Client: The target is a DUF433 domain-containing protein from a Dehalococcoidia bacterium: MEKIVEDFIEIGPDGTAYLRGTDIAVADIIFVYNNSGGSFAAIARHFPELSEEQVDAAFLYFEENTAQVYRDLSNRY

The starting minibinder is: QLTKEEKEEIEEEIEYLEEMLKNNPGTKDILADAGDDFDTTKAELKRLLKEAKEVGDKEEADAVRRMLFMVRLQKKLMKLEKKLAQ

Where do they meet?

Consultant: Binder helix 1 lies against target Phe62, Thr66, Ala67 and Tyr70. Helix 4 meets target Tyr33, Phe40 and Phe59, along with the acidic Glu52, Asp56 and Glu63. All structures and binding effects here are predictions, not measurements. Each mutant is compared with the template, the best binder design so far.

Client: What about tyrosine 16 to alanine with glutamate 19 to phenylalanine?

Consultant: Tyr16 rests on target Ala67 and Tyr70, while Glu19 grazes Tyr70. The modelled interface improves, making this the template. Both new residues contact Tyr70, and binder Glu9 and Glu12 reach target Arg71. Less bulk at 16 may let the helix settle closer.

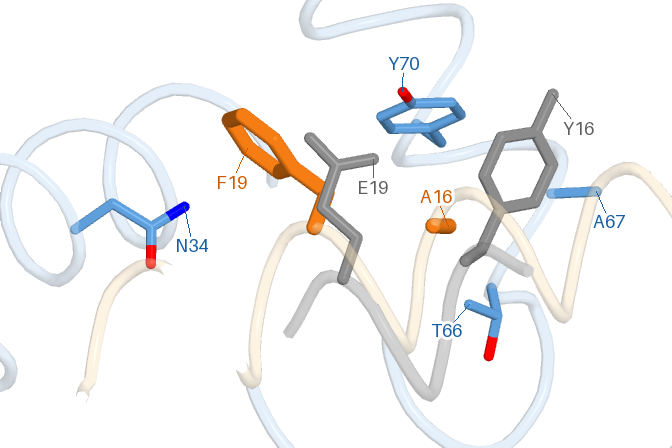
Tyrosine 16 to alanine and glutamate 19 to phenylalanine near target Ala67 and Tyr70, with old side chains gray, new ones orange and target residues blue. The close-ups each come from a single predicted structure, whose polar contacts are dashed; some don't hold up in repeat predictions, and the text doesn't count them.

Client: Glutamate 13 to methionine, plus arginine 66 to phenylalanine?

Consultant: Glu13 touches target Thr66 and Ala67; Arg66 hydrogen-bonds to the target backbone at Gly37 and Gly38. Predicted affinity falls sharply. Met13 keeps those neighbours and Phe66 joins the target's aromatics, but the backbone bonds vanish and binder Phe19 leaves Tyr70. The added ring may displace the binder.

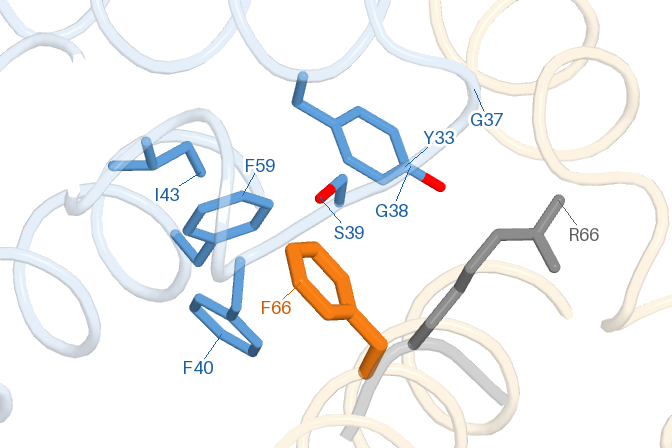
Arginine 66 to phenylalanine near target Tyr33, Gly38, Phe40 and Phe59.

Client: Glutamate 9 to arginine and glutamate 15 to glutamine?

Consultant: Glu9 forms a salt bridge with target Arg71, and Glu15 hydrogen-bonds to target Tyr70. Predicted binding is reduced. Both links disappear, though Gln15 still touches Tyr70. Arg9 probably suits its positive neighbour poorly.

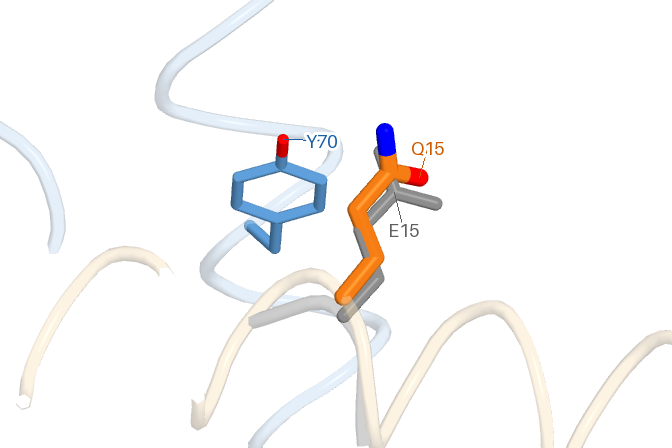
Glutamate 15 to glutamine beside target Tyr70.

Client: Glutamate 15 to phenylalanine with alanine 16 to aspartate?

Consultant: Both original residues touch target Tyr70. The mutant is a poorer predicted binder. Phe15 finds no lasting partner, Asp16 puts charge against the ring, and helix 1 loses target Arg71, all plausible costs.

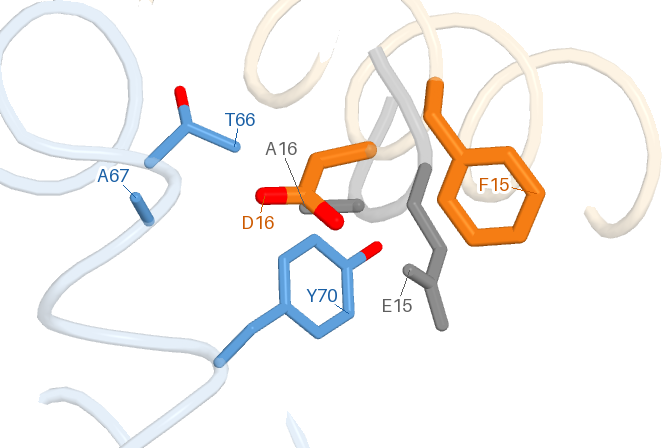
Glutamate 15 to phenylalanine and alanine 16 to aspartate near target Thr66, Ala67 and Tyr70.

Client: How about lysine 4 to glutamate and lysine 76 to arginine?

Consultant: Lys4 is off the interface; Lys76 hydrogen-bonds to target Thr66 and the backbone of Glu63. The modelled interface deteriorates. Glu4 remains free, and Arg76 only brushes target Glu63 and Glu64, suggesting that its broader tip fits less well.

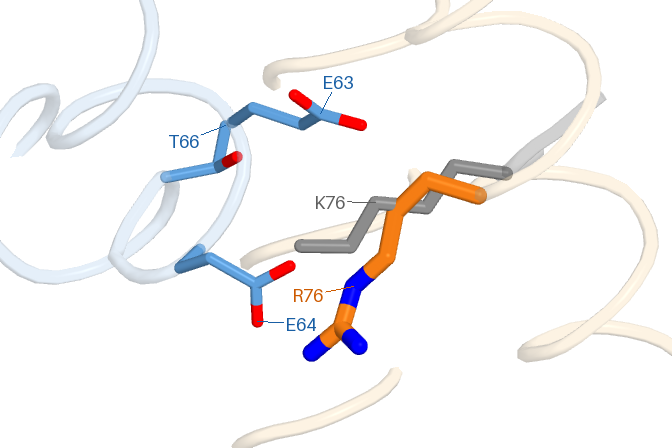
Lysine 76 to arginine near target Glu63, Glu64 and Thr66.

Client: Glutamate 9 to aspartate, glutamate 13 to tyrosine?

Consultant: Glu9 pairs with target Arg71, and Glu13 lies against target Thr66 and Ala67. Predicted binding is greatly reduced. Asp9 seems too short for the bridge. Tyr13 bonds to the target backbone at Glu63 and Glu64, but may crowd binder Lys76, which loses Thr66.

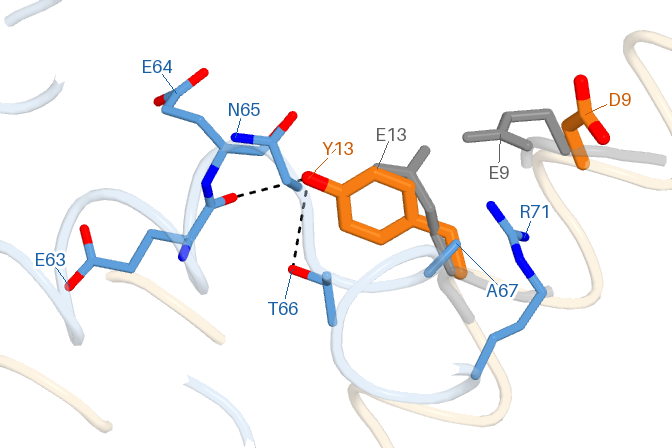
Glutamate 9 to aspartate and glutamate 13 to tyrosine along target Glu63 to Ala67 and Arg71.

Client: Arginine 66 to lysine and phenylalanine 69 to glutamate?

Consultant: Arg66 binds the target's glycine loop; Phe69 nestles among target Tyr33, Phe59, Phe62 and Glu63. This pair is predicted to weaken binding severely. Lys66 keeps the Gly37 bond, but Glu69 brings charge into an aromatic patch, close to the like-charged Glu63, which is the likelier problem.

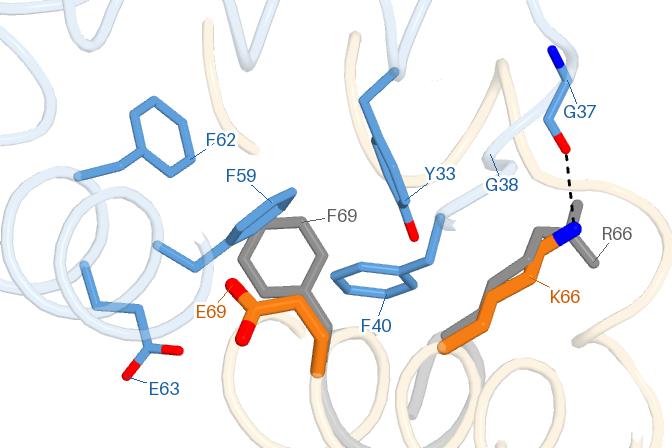
Arginine 66 to lysine and phenylalanine 69 to glutamate near target Gly37, Phe59 and Glu63.

Client: And phenylalanine 69 to methionine with arginine 72 to isoleucine?

Consultant: Phe69 occupies that patch, and Arg72 forms a salt bridge with target Glu63. Predicted affinity falls steeply. Met69 retains only Phe59, and Ile72 touches Glu63 without balancing its charge. Either loss could matter.

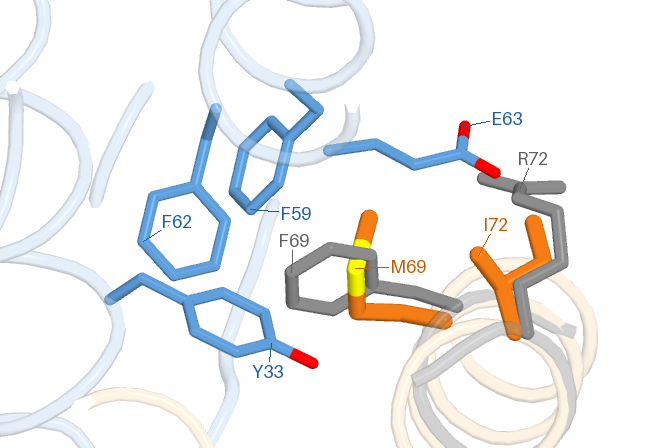
Phenylalanine 69 to methionine and arginine 72 to isoleucine near target Tyr33, Phe59, Phe62 and Glu63.

Client: Alanine 16 to glutamine, leucine 17 to glutamate?

Consultant: Ala16 meets target Tyr70, and Leu17 meets target Thr66. The result is a much poorer predicted binder. Those contacts persist, but binder Glu12 loses target Ala67 and Arg71. Polar groups may be costly to bury here.

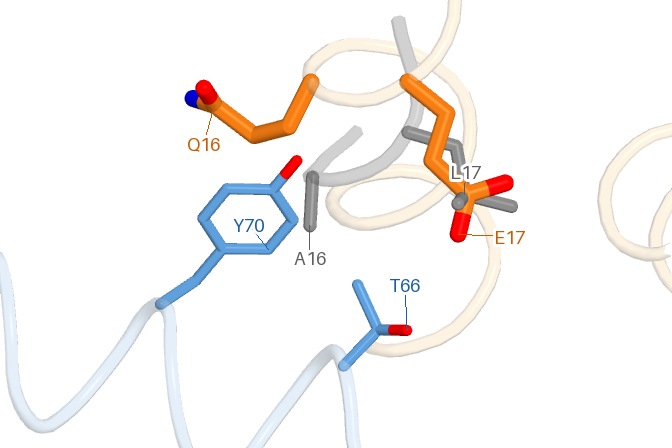
Alanine 16 to glutamine and leucine 17 to glutamate beside target Thr66 and Tyr70.

Client: Glutamate 12 to valine with glutamate 13 to aspartate?

Consultant: Glu12 touches target Ala67 and pairs with Arg71; Glu13 touches target Thr66 and Ala67. Predicted binding is essentially unchanged, so the template stays. Val12 gives up the salt bridge, while Asp13 bonds to the Ala67 backbone, perhaps compensating.

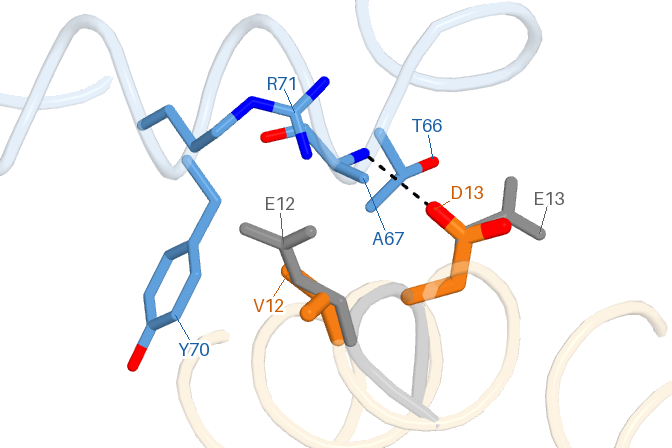
Glutamate 12 to valine and glutamate 13 to aspartate near target Thr66, Ala67 and Arg71.

Client: Methionine 20 to phenylalanine and arginine 66 to valine?

Consultant: Met20 contacts target Ile30, Tyr33, Asn34 and Phe62, while Arg66 holds the glycine loop. Predicted affinity rises, and both substitutions enter the template. Phe20 spans target Tyr33, Phe62 and Tyr70, Val66 meets target Phe40, and binder Glu13 gains backbone hydrogen bonds. Together these apparently outweigh losing the loop bonds and Glu9's salt bridge.

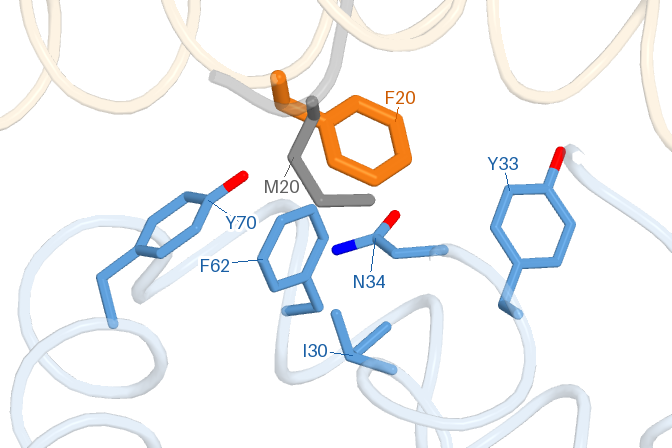
Methionine 20 to phenylalanine among target Ile30, Tyr33, Asn34, Phe62 and Tyr70.

Client: Glutamate 13 to arginine, lysine 53 to glutamate?

Consultant: Glu13 now bonds to the backbone of target Thr66 and Ala67; Lys53 pairs with target Glu52. The modelled interface deteriorates markedly. Arg13 trades its backbone bonds for a salt bridge to target Glu64, and Glu53 disengages, probably repelled by Glu52.

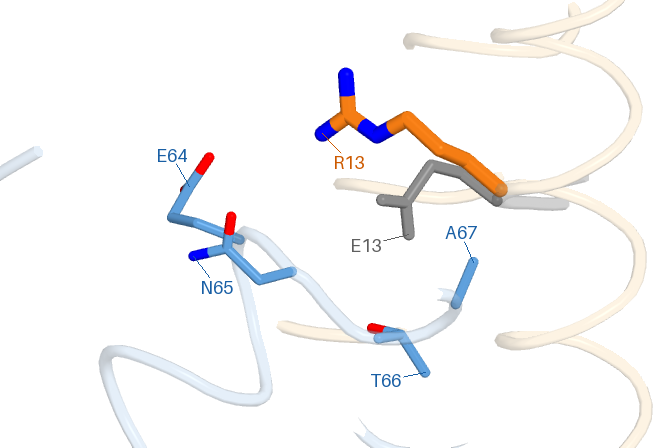
Glutamate 13 to arginine beside target Glu64 to Ala67.

Client: Glutamate 13 to alanine with alanine 16 to asparagine?

Consultant: Glu13 makes those backbone bonds, and Ala16 fits against target Thr66, Ala67 and Tyr70. Predicted binding is reduced. Asn16 hydrogen-bonds to Thr66, seemingly too little to offset Ala13's lost bonds and binder Phe20's departure from Tyr70.

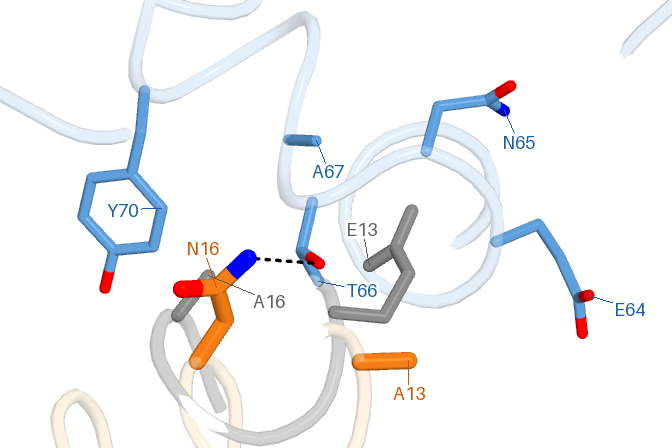
Glutamate 13 to alanine and alanine 16 to asparagine near target Thr66, Ala67 and Tyr70.

Client: Leucine 17 to valine and phenylalanine 20 to tyrosine?

Consultant: Leu17 touches target Thr66; Phe20 sits among target Tyr33, Phe62 and Tyr70. These substitutions are predicted to weaken binding. Val17 keeps its contact. Tyr20 loses Tyr33 and bonds to target Asn34 while binder Asn24 lets go of it, so the hydroxyl may merely displace an existing partner.

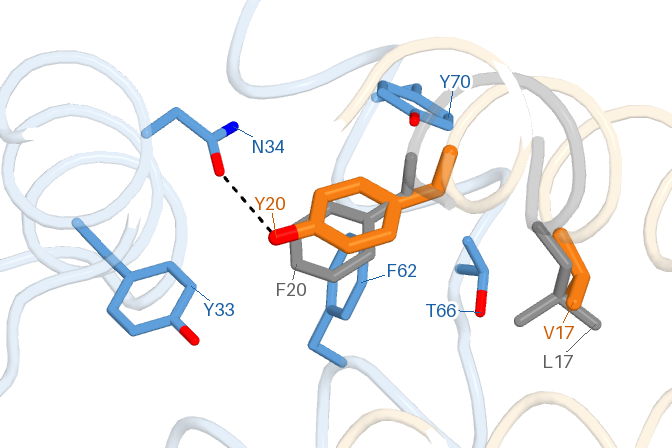
Leucine 17 to valine and phenylalanine 20 to tyrosine near target Tyr33, Asn34, Phe62 and Thr66.

Client: Aspartate 62 to leucine, methionine 70 to leucine?

Consultant: Asp62 leans on target Phe40, and Met70 skims target Tyr33. Predicted affinity drops substantially. Leu62 adds target Ala41, Leu70 stays peripheral, and binder Asn24 loses its bond to target Asn34. These small shifts leave so large a fall unexplained.

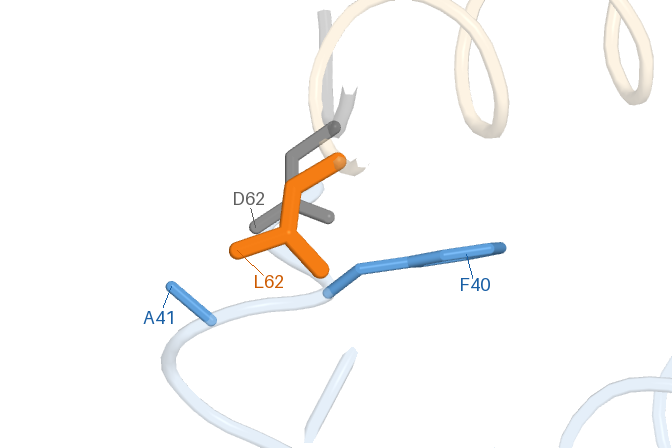
Aspartate 62 to leucine beside target Phe40 and Ala41.

Client: Glutamate 12 to alanine with glutamate 13 to tyrosine?

Consultant: Glu12 pairs with target Arg71, and Glu13 holds the target backbone at Thr66 and Ala67. This is a far poorer predicted binder. Ala12 loses the bridge, and Tyr13 bonds to the Glu63 and Glu64 backbone instead. Since Val12 was tolerated alongside Asp13, the bulky tyrosine is the likelier cause.

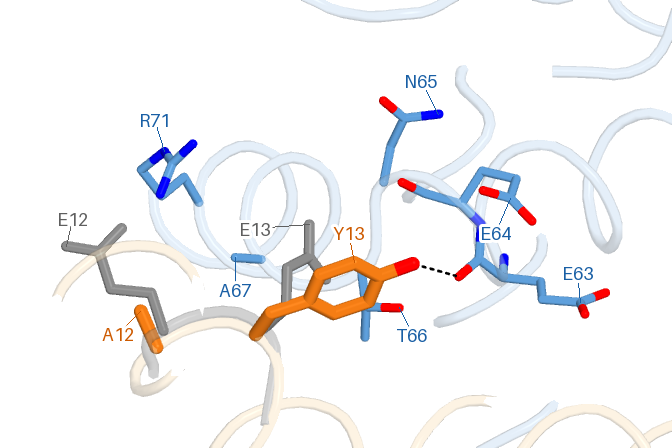
Glutamate 12 to alanine and glutamate 13 to tyrosine along target Glu63 to Ala67 and Arg71.

Client: Glutamate 13 to asparagine, glutamate 81 to glutamine?

Consultant: Glu13 touches target Asn65 besides making its backbone bonds; Glu81 is off the interface. Predicted binding is improved, and this becomes the template. Asn13 keeps the bonds, Gln81 stays free, and binder Glu9 regains target Arg71. A short neutral amide may suit that backbone, though shedding negative charge at either position could help against this acidic target.

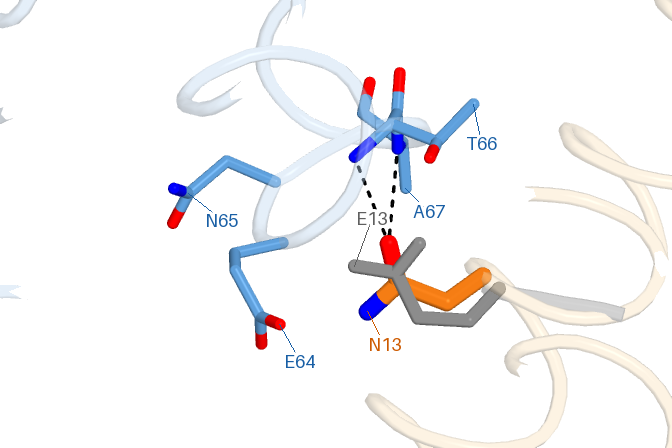
Glutamate 13 to asparagine beside target Glu64 to Ala67.

Client: Phenylalanine 20 to isoleucine and arginine 65 to leucine?

Consultant: Phe20 links target Tyr33, Phe62 and Tyr70; Arg65 lies on target Phe40 and forms salt bridges with Glu52 and Asp56. The modelled interface deteriorates severely. Ile20 retains only Phe62 and Leu65 only Phe40, so aromatic packing and charge pairing probably both suffer.

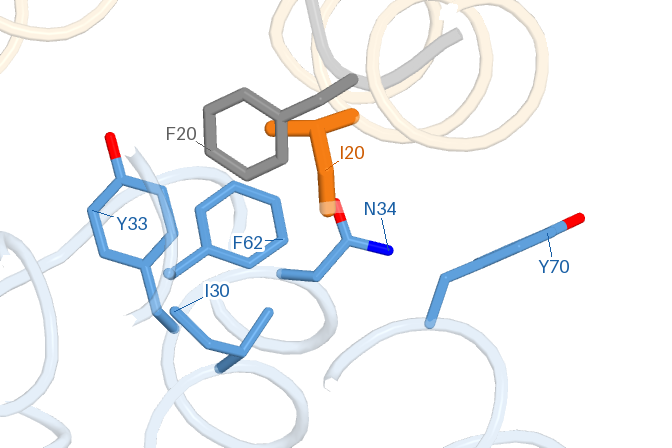
Phenylalanine 20 to isoleucine near target Tyr33, Phe62 and Tyr70.

Client: Valine 66 to leucine with arginine 72 to lysine?

Consultant: Val66 touches target Phe40; Arg72 touches target Leu60 and pairs with Glu63. Predicted affinity falls. Lys72 keeps the bridge but loses Leu60. Leu66 reaches target Tyr33, possibly displacing binder Met70, which loses that contact.

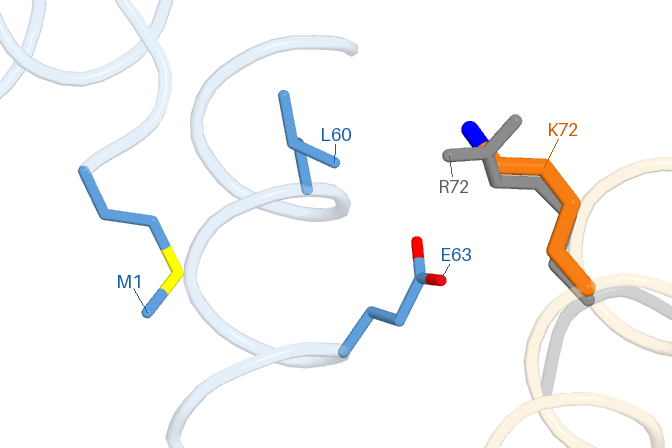
Arginine 72 to lysine near target Leu60 and Glu63.

Client: Which design comes out best?

Consultant: The template carrying Asn13, Ala16, Phe19, Phe20, Val66 and Gln81, a far better predicted binder than the start, with a confidently modelled interface: QLTKEEKEEIEENIEALEFFLKNNPGTKDILADAGDDFDTTKAELKRLLKEAKEVGDKEEADAVRVMLFMVRLQKKLMKLQKKLAQ

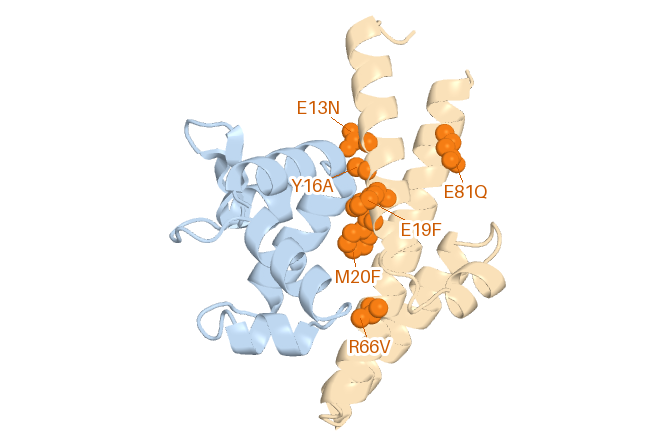
The final complex, with the target pale blue, the binder pale orange and side chains differing from the start as orange spheres.

Client: What does this target want from a binder?

Consultant: Substitutions came in pairs, so individual roles are inferred. On binder helix 1, the predictions favor a short hydrogen-bonding residue at 13, a small one at 16, leucine at 17 and phenylalanines at 19 and 20 against the target's aromatics. Glutamates at 9 and 12 complement target Arg71, though neither bridge seems indispensable.

On helix 4, they favor Phe69 against target Phe59 and compact Val66 against target Phe40. Binder Arg65, Arg72 and Lys76, with Lys53 from helix 3, supply positive charge for the target's acids.

They disfavor bulky residues at 13, polar ones at 16, acids at 53 or 69, and hydrophobic replacements for the arginines at 65 and 72.